Student: The target is alkylmercury lyase: MSGRSRRQVDELSQLGRIRLDDRRRVTGSGGLSVGPDRHQIELDGRKFWTWCAYDVVGIFGALRASGEARSASPFSGTALEVHFRDGRPLAPQLVLFRPDEADLACCSSVYDDWCPNSNFFESEDAAWIWSRGRGLQGRVLTLDEAAKLATREWGQLTGGLRI

The starting binder is a nanobody: QVQLQESGGGLVQPGGSLRLSCAASGDISSFTFVGWYRQAPGHQRELVAVKTSSGKTYYTESVKGRFTISRDNARKMVYLQMNSLKPEDTAVYYCNADGPGSGSYSDGGELYWGQGTQVTVSS

A model of the two together, with the target as the first chain:
């Protein structure tokens, strides 16, 4: 039984659906991570991490939580901080790039192939210049727009990951 | 719908200068941004410079202070002035423009590319 579970865990990890540490313990699933990853969030005084920026807004929205997230613009390296109140982002100048899901249908790994491309940016210009230069297709959203979309999607997934 | 053609590339010694030109076949005055990218053999295409419709400019760090992007909407031209050239600037340079072809800014526009012009910096 544990041998079959170990093979299934290896296969899921190769597909980028779960993350493992050096001792092969699960450290992340469904976009939320209990160990350091791309984006940091603080929920109820506890630190967690997410795989992508879209997960940040989705988690806060689905939980209707208050707290903060810390990330960096991949365009400029600028540190970005987003405060949330009752699931709503309080950062009207920031935007989020959400890559198209068509690449997910052809890709083997959400974590490796999609998540790195979903980021916060200091402006629409930064998001478009960065994403276009990398040949990425997607949408540039205000954080309010992103929160509405991600909250619906994360609301369907919040029961799948225990914190 | 819009075609872009680069010119002005060539062989130049380190420390030299070149001016690249990009001619557009149609009006580019309403385009969200125009820019230059480059690709060296075995490398991914990378940003060099972008100028937005509002006039803001963005440069990759390795070219700041040496390269200047400009545009002339009346003549449908985009330029890249390259000064103090270094061997690492050797690449094919591509003009691009992000135009209003398909939709709103939030959905992205049509991205147009030229065929490229070779720049070689060598002693």
């Amino acid at each position: 039984m544990s041998g079959r579970s170990r093979r299934q865990v290896d296969e899921l990890s190769q597909l980028g659906r779960i993350r493992l540490d050096d001792r092969r313990r699960v450290t992340g699933s469904g976009g939320l991570s209990v160990g350091p990853d791309r984006h940091q969030i603080e929920l109820d005084g506890r630190k967690f991490w997410t795989w992508c920026a879209y997960d940040v807004v989705g988690i806060f929205g689905a939980l209707r939580a208050s707290g903060e997230a810390r990330s960096a613009s991949p365009f400029s390296g600028t540190a970005l901080e987003v405060h949330f109140r009752d699931g709503r982002p309080l950062a009207p100048q920031l935007v989020l790039f959400r890559p198209d899901e068509a690449d997910l249908a052809c890709c083997s790994s959400v974590y490796d192939d999609w998540c790195p491309n979903s980021n916060f940016f200091e402006s629409e210009d930064a998001a478009w210049i960065w994403s276009r230069g990398r040949g990425l297709q997607g949408r540039v959203l205000t954080l309010d727009e992103a929160a509405k979309l991600a909250t619906r999607e994360w609301g369907q997934l919040t029961g799948g990951l225990r914190i | 719908q819009v075609q872009l053609q680069e010119s002005g590339g060539g062989l130049v010694q380190p420390g030299g200068s070149l001016r690249l030109s990009c001619a557009a076949s149609g009006d580019i005055s309403s385009f969200t941004f125009v820019g230059w990218y480059r690709q060296a053999p075995g490398h991914q295409r990378e940003l060099v410079a972008v100028k937005t419709s509002s006039g803001k400019t963005y440069y990759t760090e390795s070219v700041k202070g040496r390269f200047t992007i400009s545009r002339d909407n009346a003549r449908k031209m985009v330029y890249l002035q390259m000064n103090s050239l270094k061997p690492e600037d050797t690449a094919v340079y591509y003009c691009n423009a992000d135009g209003p072809g398909s939709g709103s800014y939030s959905d992205g526009g049509e991205l147009y590319w030229g065929q490229g012009t070779q720049v070689t910096v060598s002693s």

Where do they meet?

Tutor: The site combines the target's helical D125, W128, I129, R132 and G133, strand residues G138 and R139, and loop residues F75, D100 and Q137. Numbering runs sequentially along each chain, without an antibody scheme. All structures and binding outcomes here are predictions from modeled complexes, not measurements.

Student: What happens with Y to Q at position 58 and S to T at 106?

Tutor: That design is inferior to the start by the score. The binder's Y58, in CDR2, packs against target F75, D125 and I129 and hydrogen-bonds to D125, while S106 in CDR3 only grazes the target. The variant has no reliable pose. Losing the ring may matter, but the substitutions can't be separated.

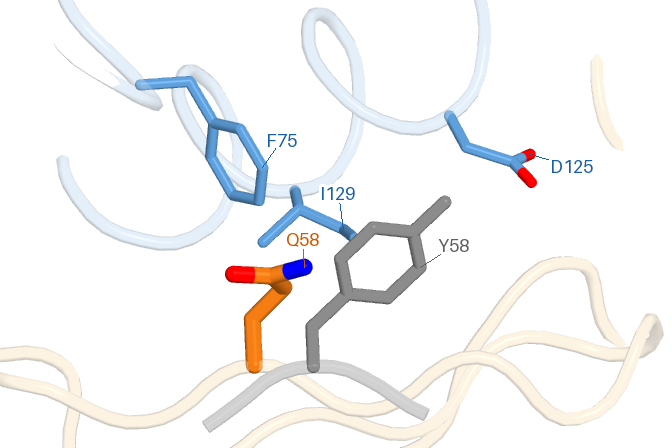
Y to Q at position 58 near target F75, D125 and I129, with the old side chain gray, the new one orange and target residues blue. These views use one predicted model apiece and draw its polar contacts as dashes; the text follows the consensus of the predictions, so the two can differ.

Student: And G to S at position 99?

Tutor: By the score it is superior, and becomes the best design so far. Neither residue at this CDR3 position holds a steady target contact, and the binder's L47 loses its packing on target I129, so contacts don't explain the gain. Serine might restrict the loop's flexibility.

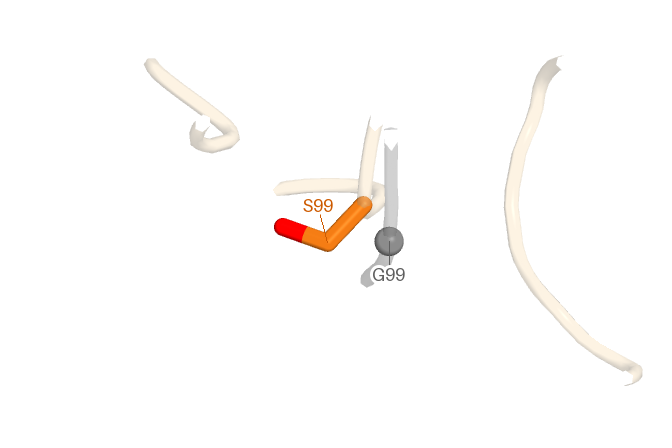
G to S at position 99, with no target residue close enough to draw.

Student: With S99 kept, what about G to P at position 108?

Tutor: It is inferior by the score. The CDR3 glycine only brushes target R132, whereas proline makes a backbone hydrogen bond to it. Proline's restricted backbone may cost more than that bond returns.

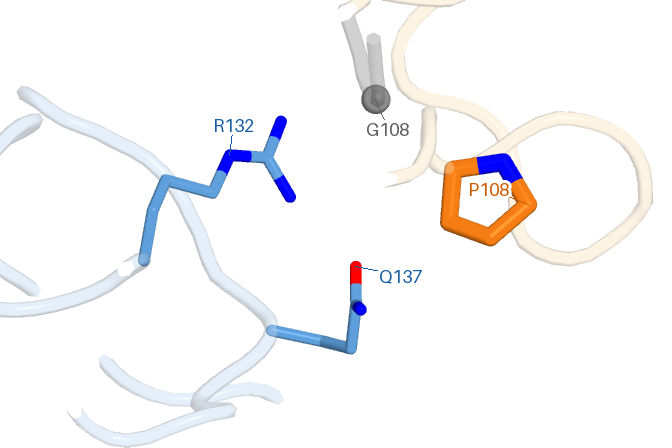
G to P at position 108, with target R132 and Q137.

Student: Y to R at position 58, with G to Q at 109?

Tutor: The score rates this far inferior. No dependable pose remains to replace Y58's contacts or G109's faint touch on target R132. Arginine could in principle pair with target D125, but may fit poorly against hydrophobic F75 and I129.

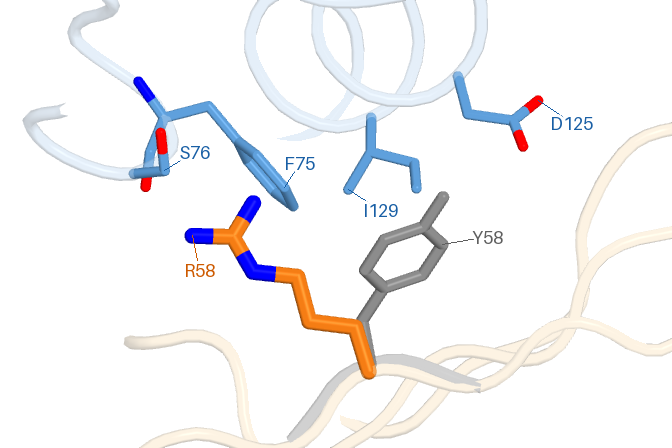
Y to R at position 58, laid onto the earlier pose, with target F75, S76, D125 and I129.

Student: Y to P at position 58, with S to Y at 106?

Tutor: Far inferior by the score, with the binder's placement uncertain. Proline lacks Y58's reach, and tyrosine adds bulk where S106 skims target W128 and R139. Either could be responsible.

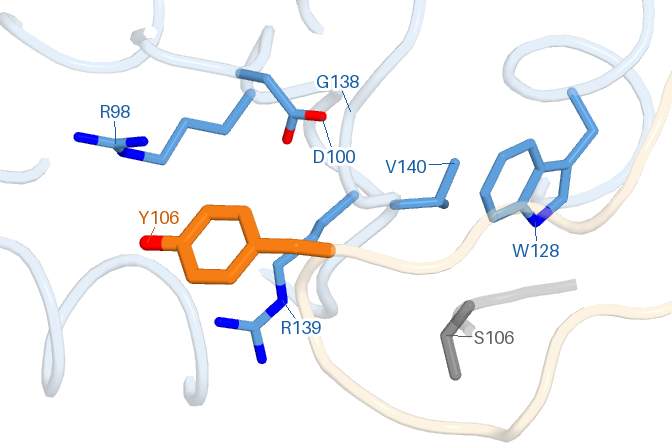
S to Y at position 106, laid onto the earlier pose, with target R98, D100, W128, G138, R139 and V140.

Student: F to L at position 33, with K to N at 56?

Tutor: This pair is far inferior by the score and yields no trustworthy pose. In the best design so far, F33 in CDR1 lies against target I129 and R132, while K56 in CDR2 scarcely reaches D125. Leucine stays hydrophobic but may miss the ring's broad face.

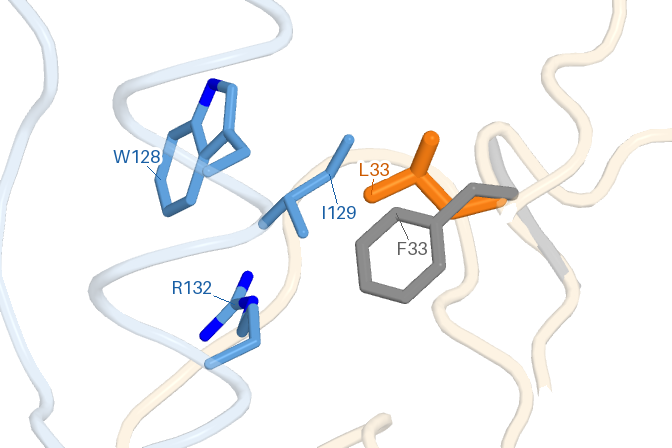
F to L at position 33, laid onto the earlier pose, with target W128, I129 and R132.

Student: F to N at position 33 and Y to N at 58?

Tutor: By the score, far inferior, again without a credible pose. Both rings covering target I129 become small polar amides, which plausibly suit that hydrophobic surface badly.

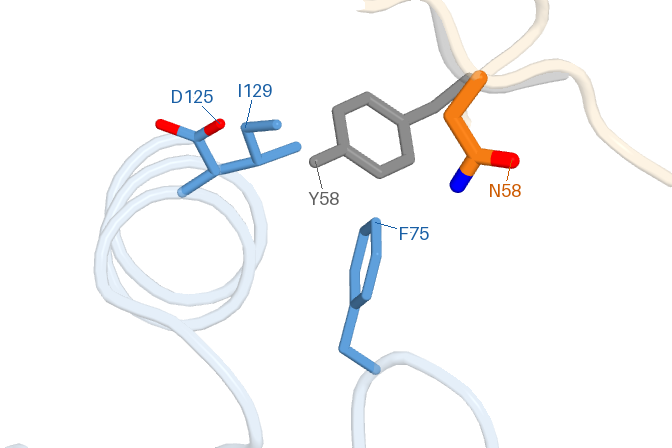
Y to N at position 58, laid onto the earlier pose, with target F75, D125 and I129.

Student: Y to F at position 58, with L to S at 111?

Tutor: This design is superior by the score, and both substitutions carry forward. F58 loses the hydrogen bond but still packs on target F75, D125 and I129. In CDR3, L111 rests on target R132, which S111 hardly reaches. The pose shifts: binder F33 trades R132 for D125, and L47 gains F75 and I129. The ring appears sufficient without its hydroxyl, though neither substitution can be credited alone.

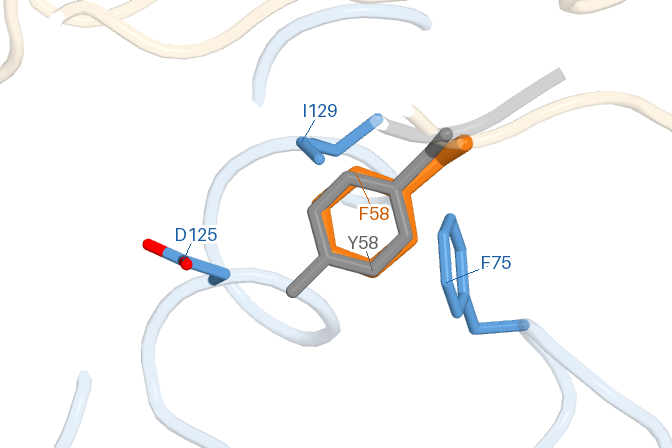
Y to F at position 58, with target F75, D125 and I129.

Student: K to N at position 56, with P to L at 100?

Tutor: The score puts it far inferior to the best design so far. N56 gains a hydrogen bond to target D125, and leucine touches W128 and R132 where the CDR3 proline packs on W128. Added contacts don't explain a loss; perhaps proline holds the loop's shape.

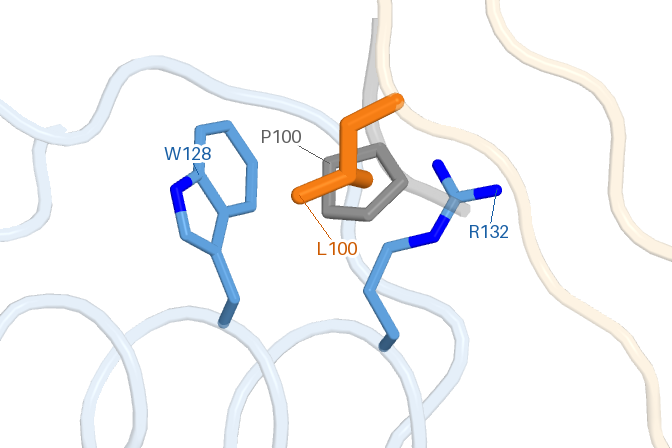
P to L at position 100, with target W128 and R132.

Student: P to L at position 100, with S to L at 106?

Tutor: Far inferior by the score, and no pose is convincing. In the best design so far, S106 packs on target W128 and hydrogen-bonds to Q137 and the G138 backbone. Leucine's side chain can't hydrogen-bond, and the proline is gone too.

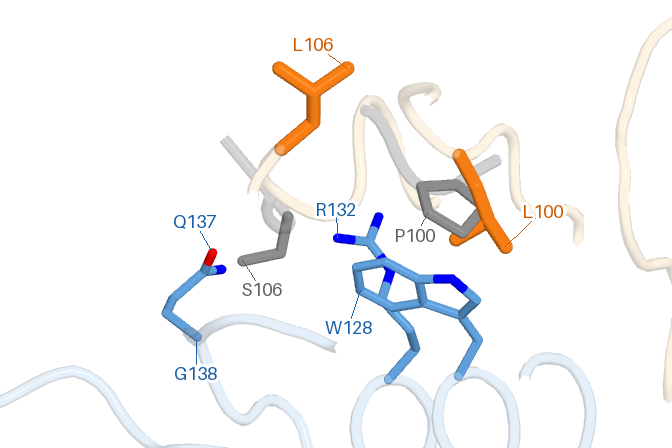
S to L at position 106 and P to L at 100, laid onto the earlier pose, with target W128, R132, Q137 and G138.

Student: P to S at position 100, alone?

Tutor: Even alone, it is far inferior by the score. Serine keeps the packing on target W128 and adds a hydrogen bond to R132, but the pose moves, with binder F33 leaving D125 for R132 and Y105 leaving R139. That suggests proline supplies shape as well as contact.

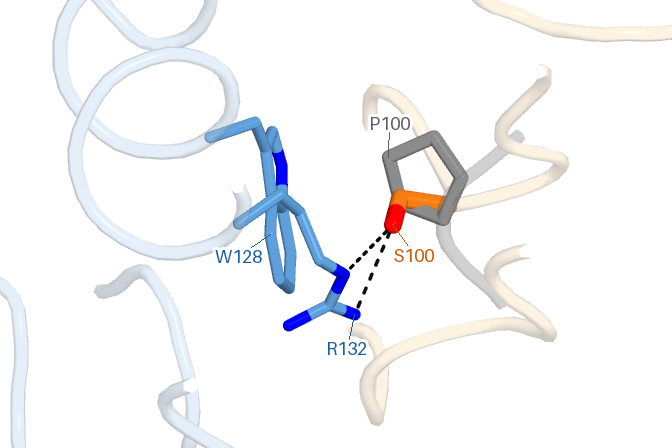
P to S at position 100, with target W128 and R132.

Student: D to E at position 98?

Tutor: By the score, this is far inferior. Both acids at this CDR3 position pack and form a salt bridge with target R132. However, the binder shifts, its P100 losing W128 and its F33 losing D125. The longer side chain seemingly keeps the bridge at the expense of neighboring contacts.

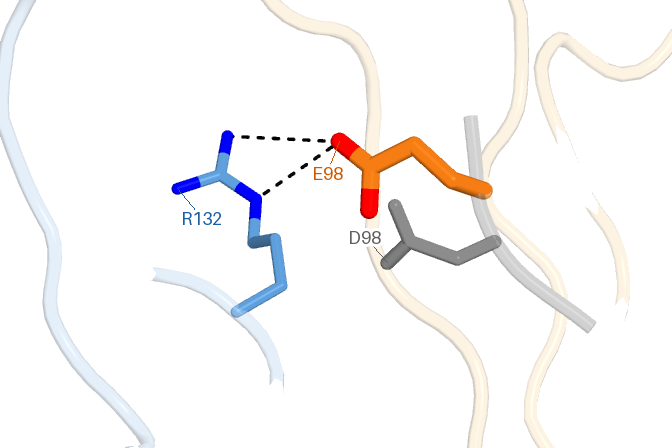
D to E at position 98, with target R132.

Student: F to Y at position 58, with G to E at 108?

Tutor: Superior by the score, making it the best design so far. Y58 keeps the ring's packing and restores the hydrogen bond to target D125. E108 makes a backbone hydrogen bond to target R132, where glycine has no steady contact, though binder Y105 loses R139. P108 makes such a bond too, so that alone is no guarantee, and the credit can't be divided.

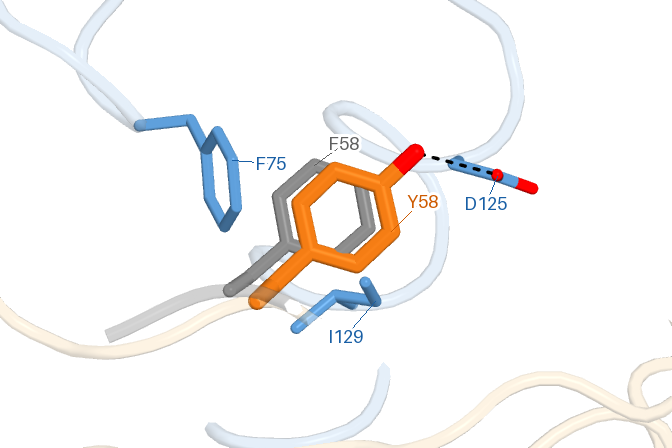
F to Y at position 58, with target F75, D125 and I129.

Student: D to L at position 98, with E to Y at 110?

Tutor: The result is far inferior by the score. L98 can't form the salt bridge and only grazes target R132, while Y110 loses E110's faint touch there. The pose shifts, taking binder P100 off W128 and R132. Removing two acids near an arginine is a plausible cause.

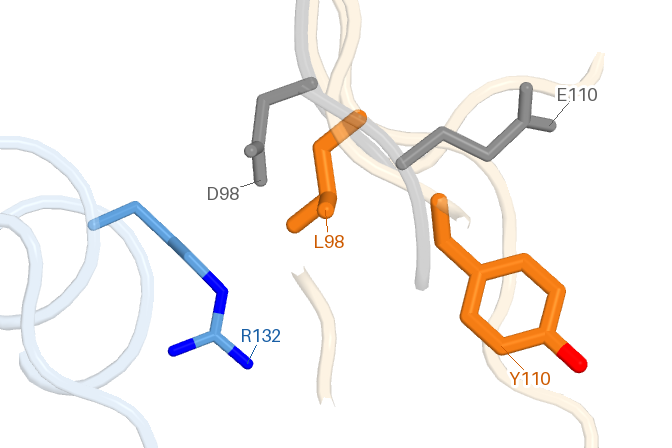
D to L at position 98 and E to Y at 110, with target R132.

Student: G to L at position 103?

Tutor: The score finds it inferior. The CDR3 glycine skims target D100, G138 and R139, whereas leucine packs on E124 and V140, and binder Q44 gains a hydrogen bond to target R134. These gains don't explain the result; the loop may need glycine's flexibility.

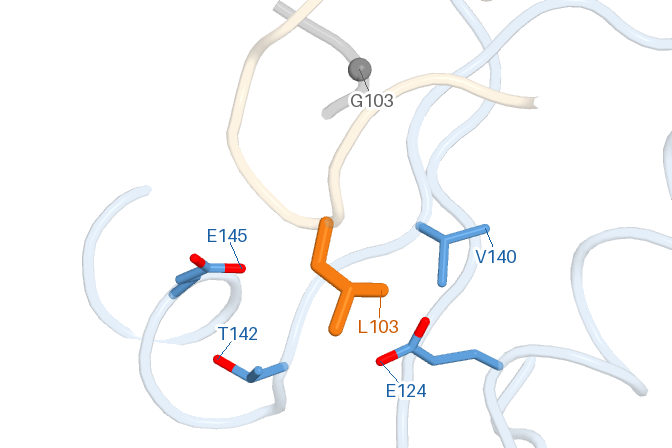
G to L at position 103, with the old binder laid onto the new pose, near target E124, V140, T142 and E145.

Student: P to D at position 100?

Tutor: Far inferior by the score. Proline packs on target W128 and R132, while aspartate holds no steady contact and the pose shifts. This again fits a role for proline in shaping the loop.

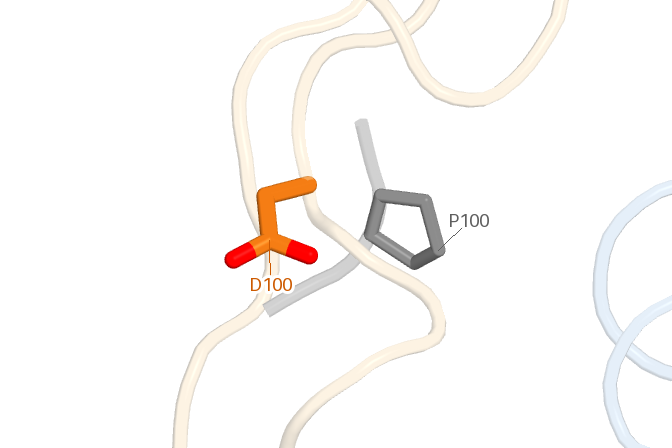
P to D at position 100, with the old binder laid onto the new pose and no target residue close enough to draw.

Student: E to D at position 110?

Tutor: It is about level by the score, so E110 stays. Either acid only brushes target R132. Binder E108 gains packing on target Q137 but also nears the like-charged target D100, effects that may cancel.

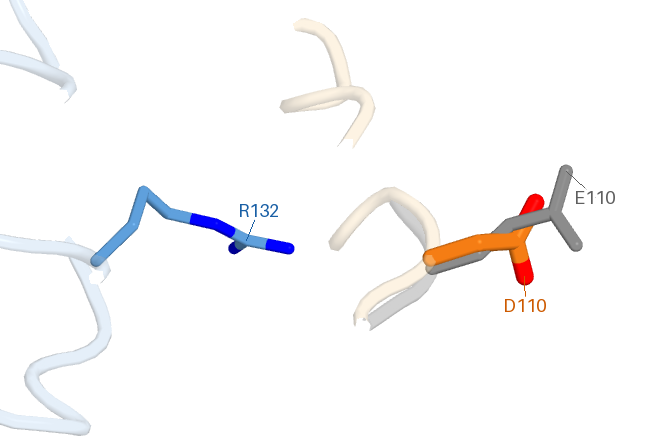
E to D at position 110, with target R132.

Student: Which design is best overall, and what does this target want?

Tutor: The best carries G to S at position 99, G to E at 108 and L to S at 111, with Y58 restored. It is far superior to the start by the score, with moderate confidence in its predicted interface: QVQLQESGGGLVQPGGSLRLSCAASGDISSFTFVGWYRQAPGHQRELVAVKTSSGKTYYTESVKGRFTISRDNARKMVYLQMNSLKPEDTAVYYCNADSPGSGSYSDEGESYWGQGTQVTVSS

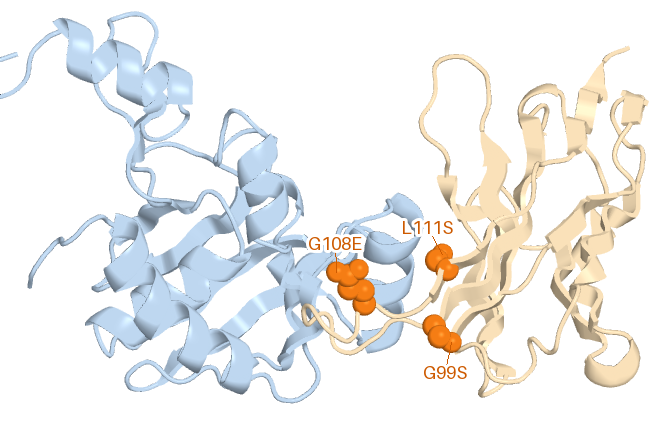
The final complex, target pale blue and binder pale orange, with side chains that differ from the start as orange spheres.

Tutor: The predictions favor aromatic rings at binder positions 33 and 58, although substitutions there always come paired with others. F33 covers target D125, W128 and I129, while Y58 covers F75, D125 and I129 and hydrogen-bonds to D125. The binder's hydrophobic L47 and V50 also meet I129, and Y37 rests on G133.

Around target R132, they favor the short acid D98, proline at 100, which also packs on W128, and E108 with its backbone hydrogen bond. Serine suits 99, and 110 accepts either acid. They disfavor lengthening or neutralizing D98, replacing P100, proline at 108, and bulk at 103 and possibly 106. Extra contacts alone don't reliably improve predicted binding.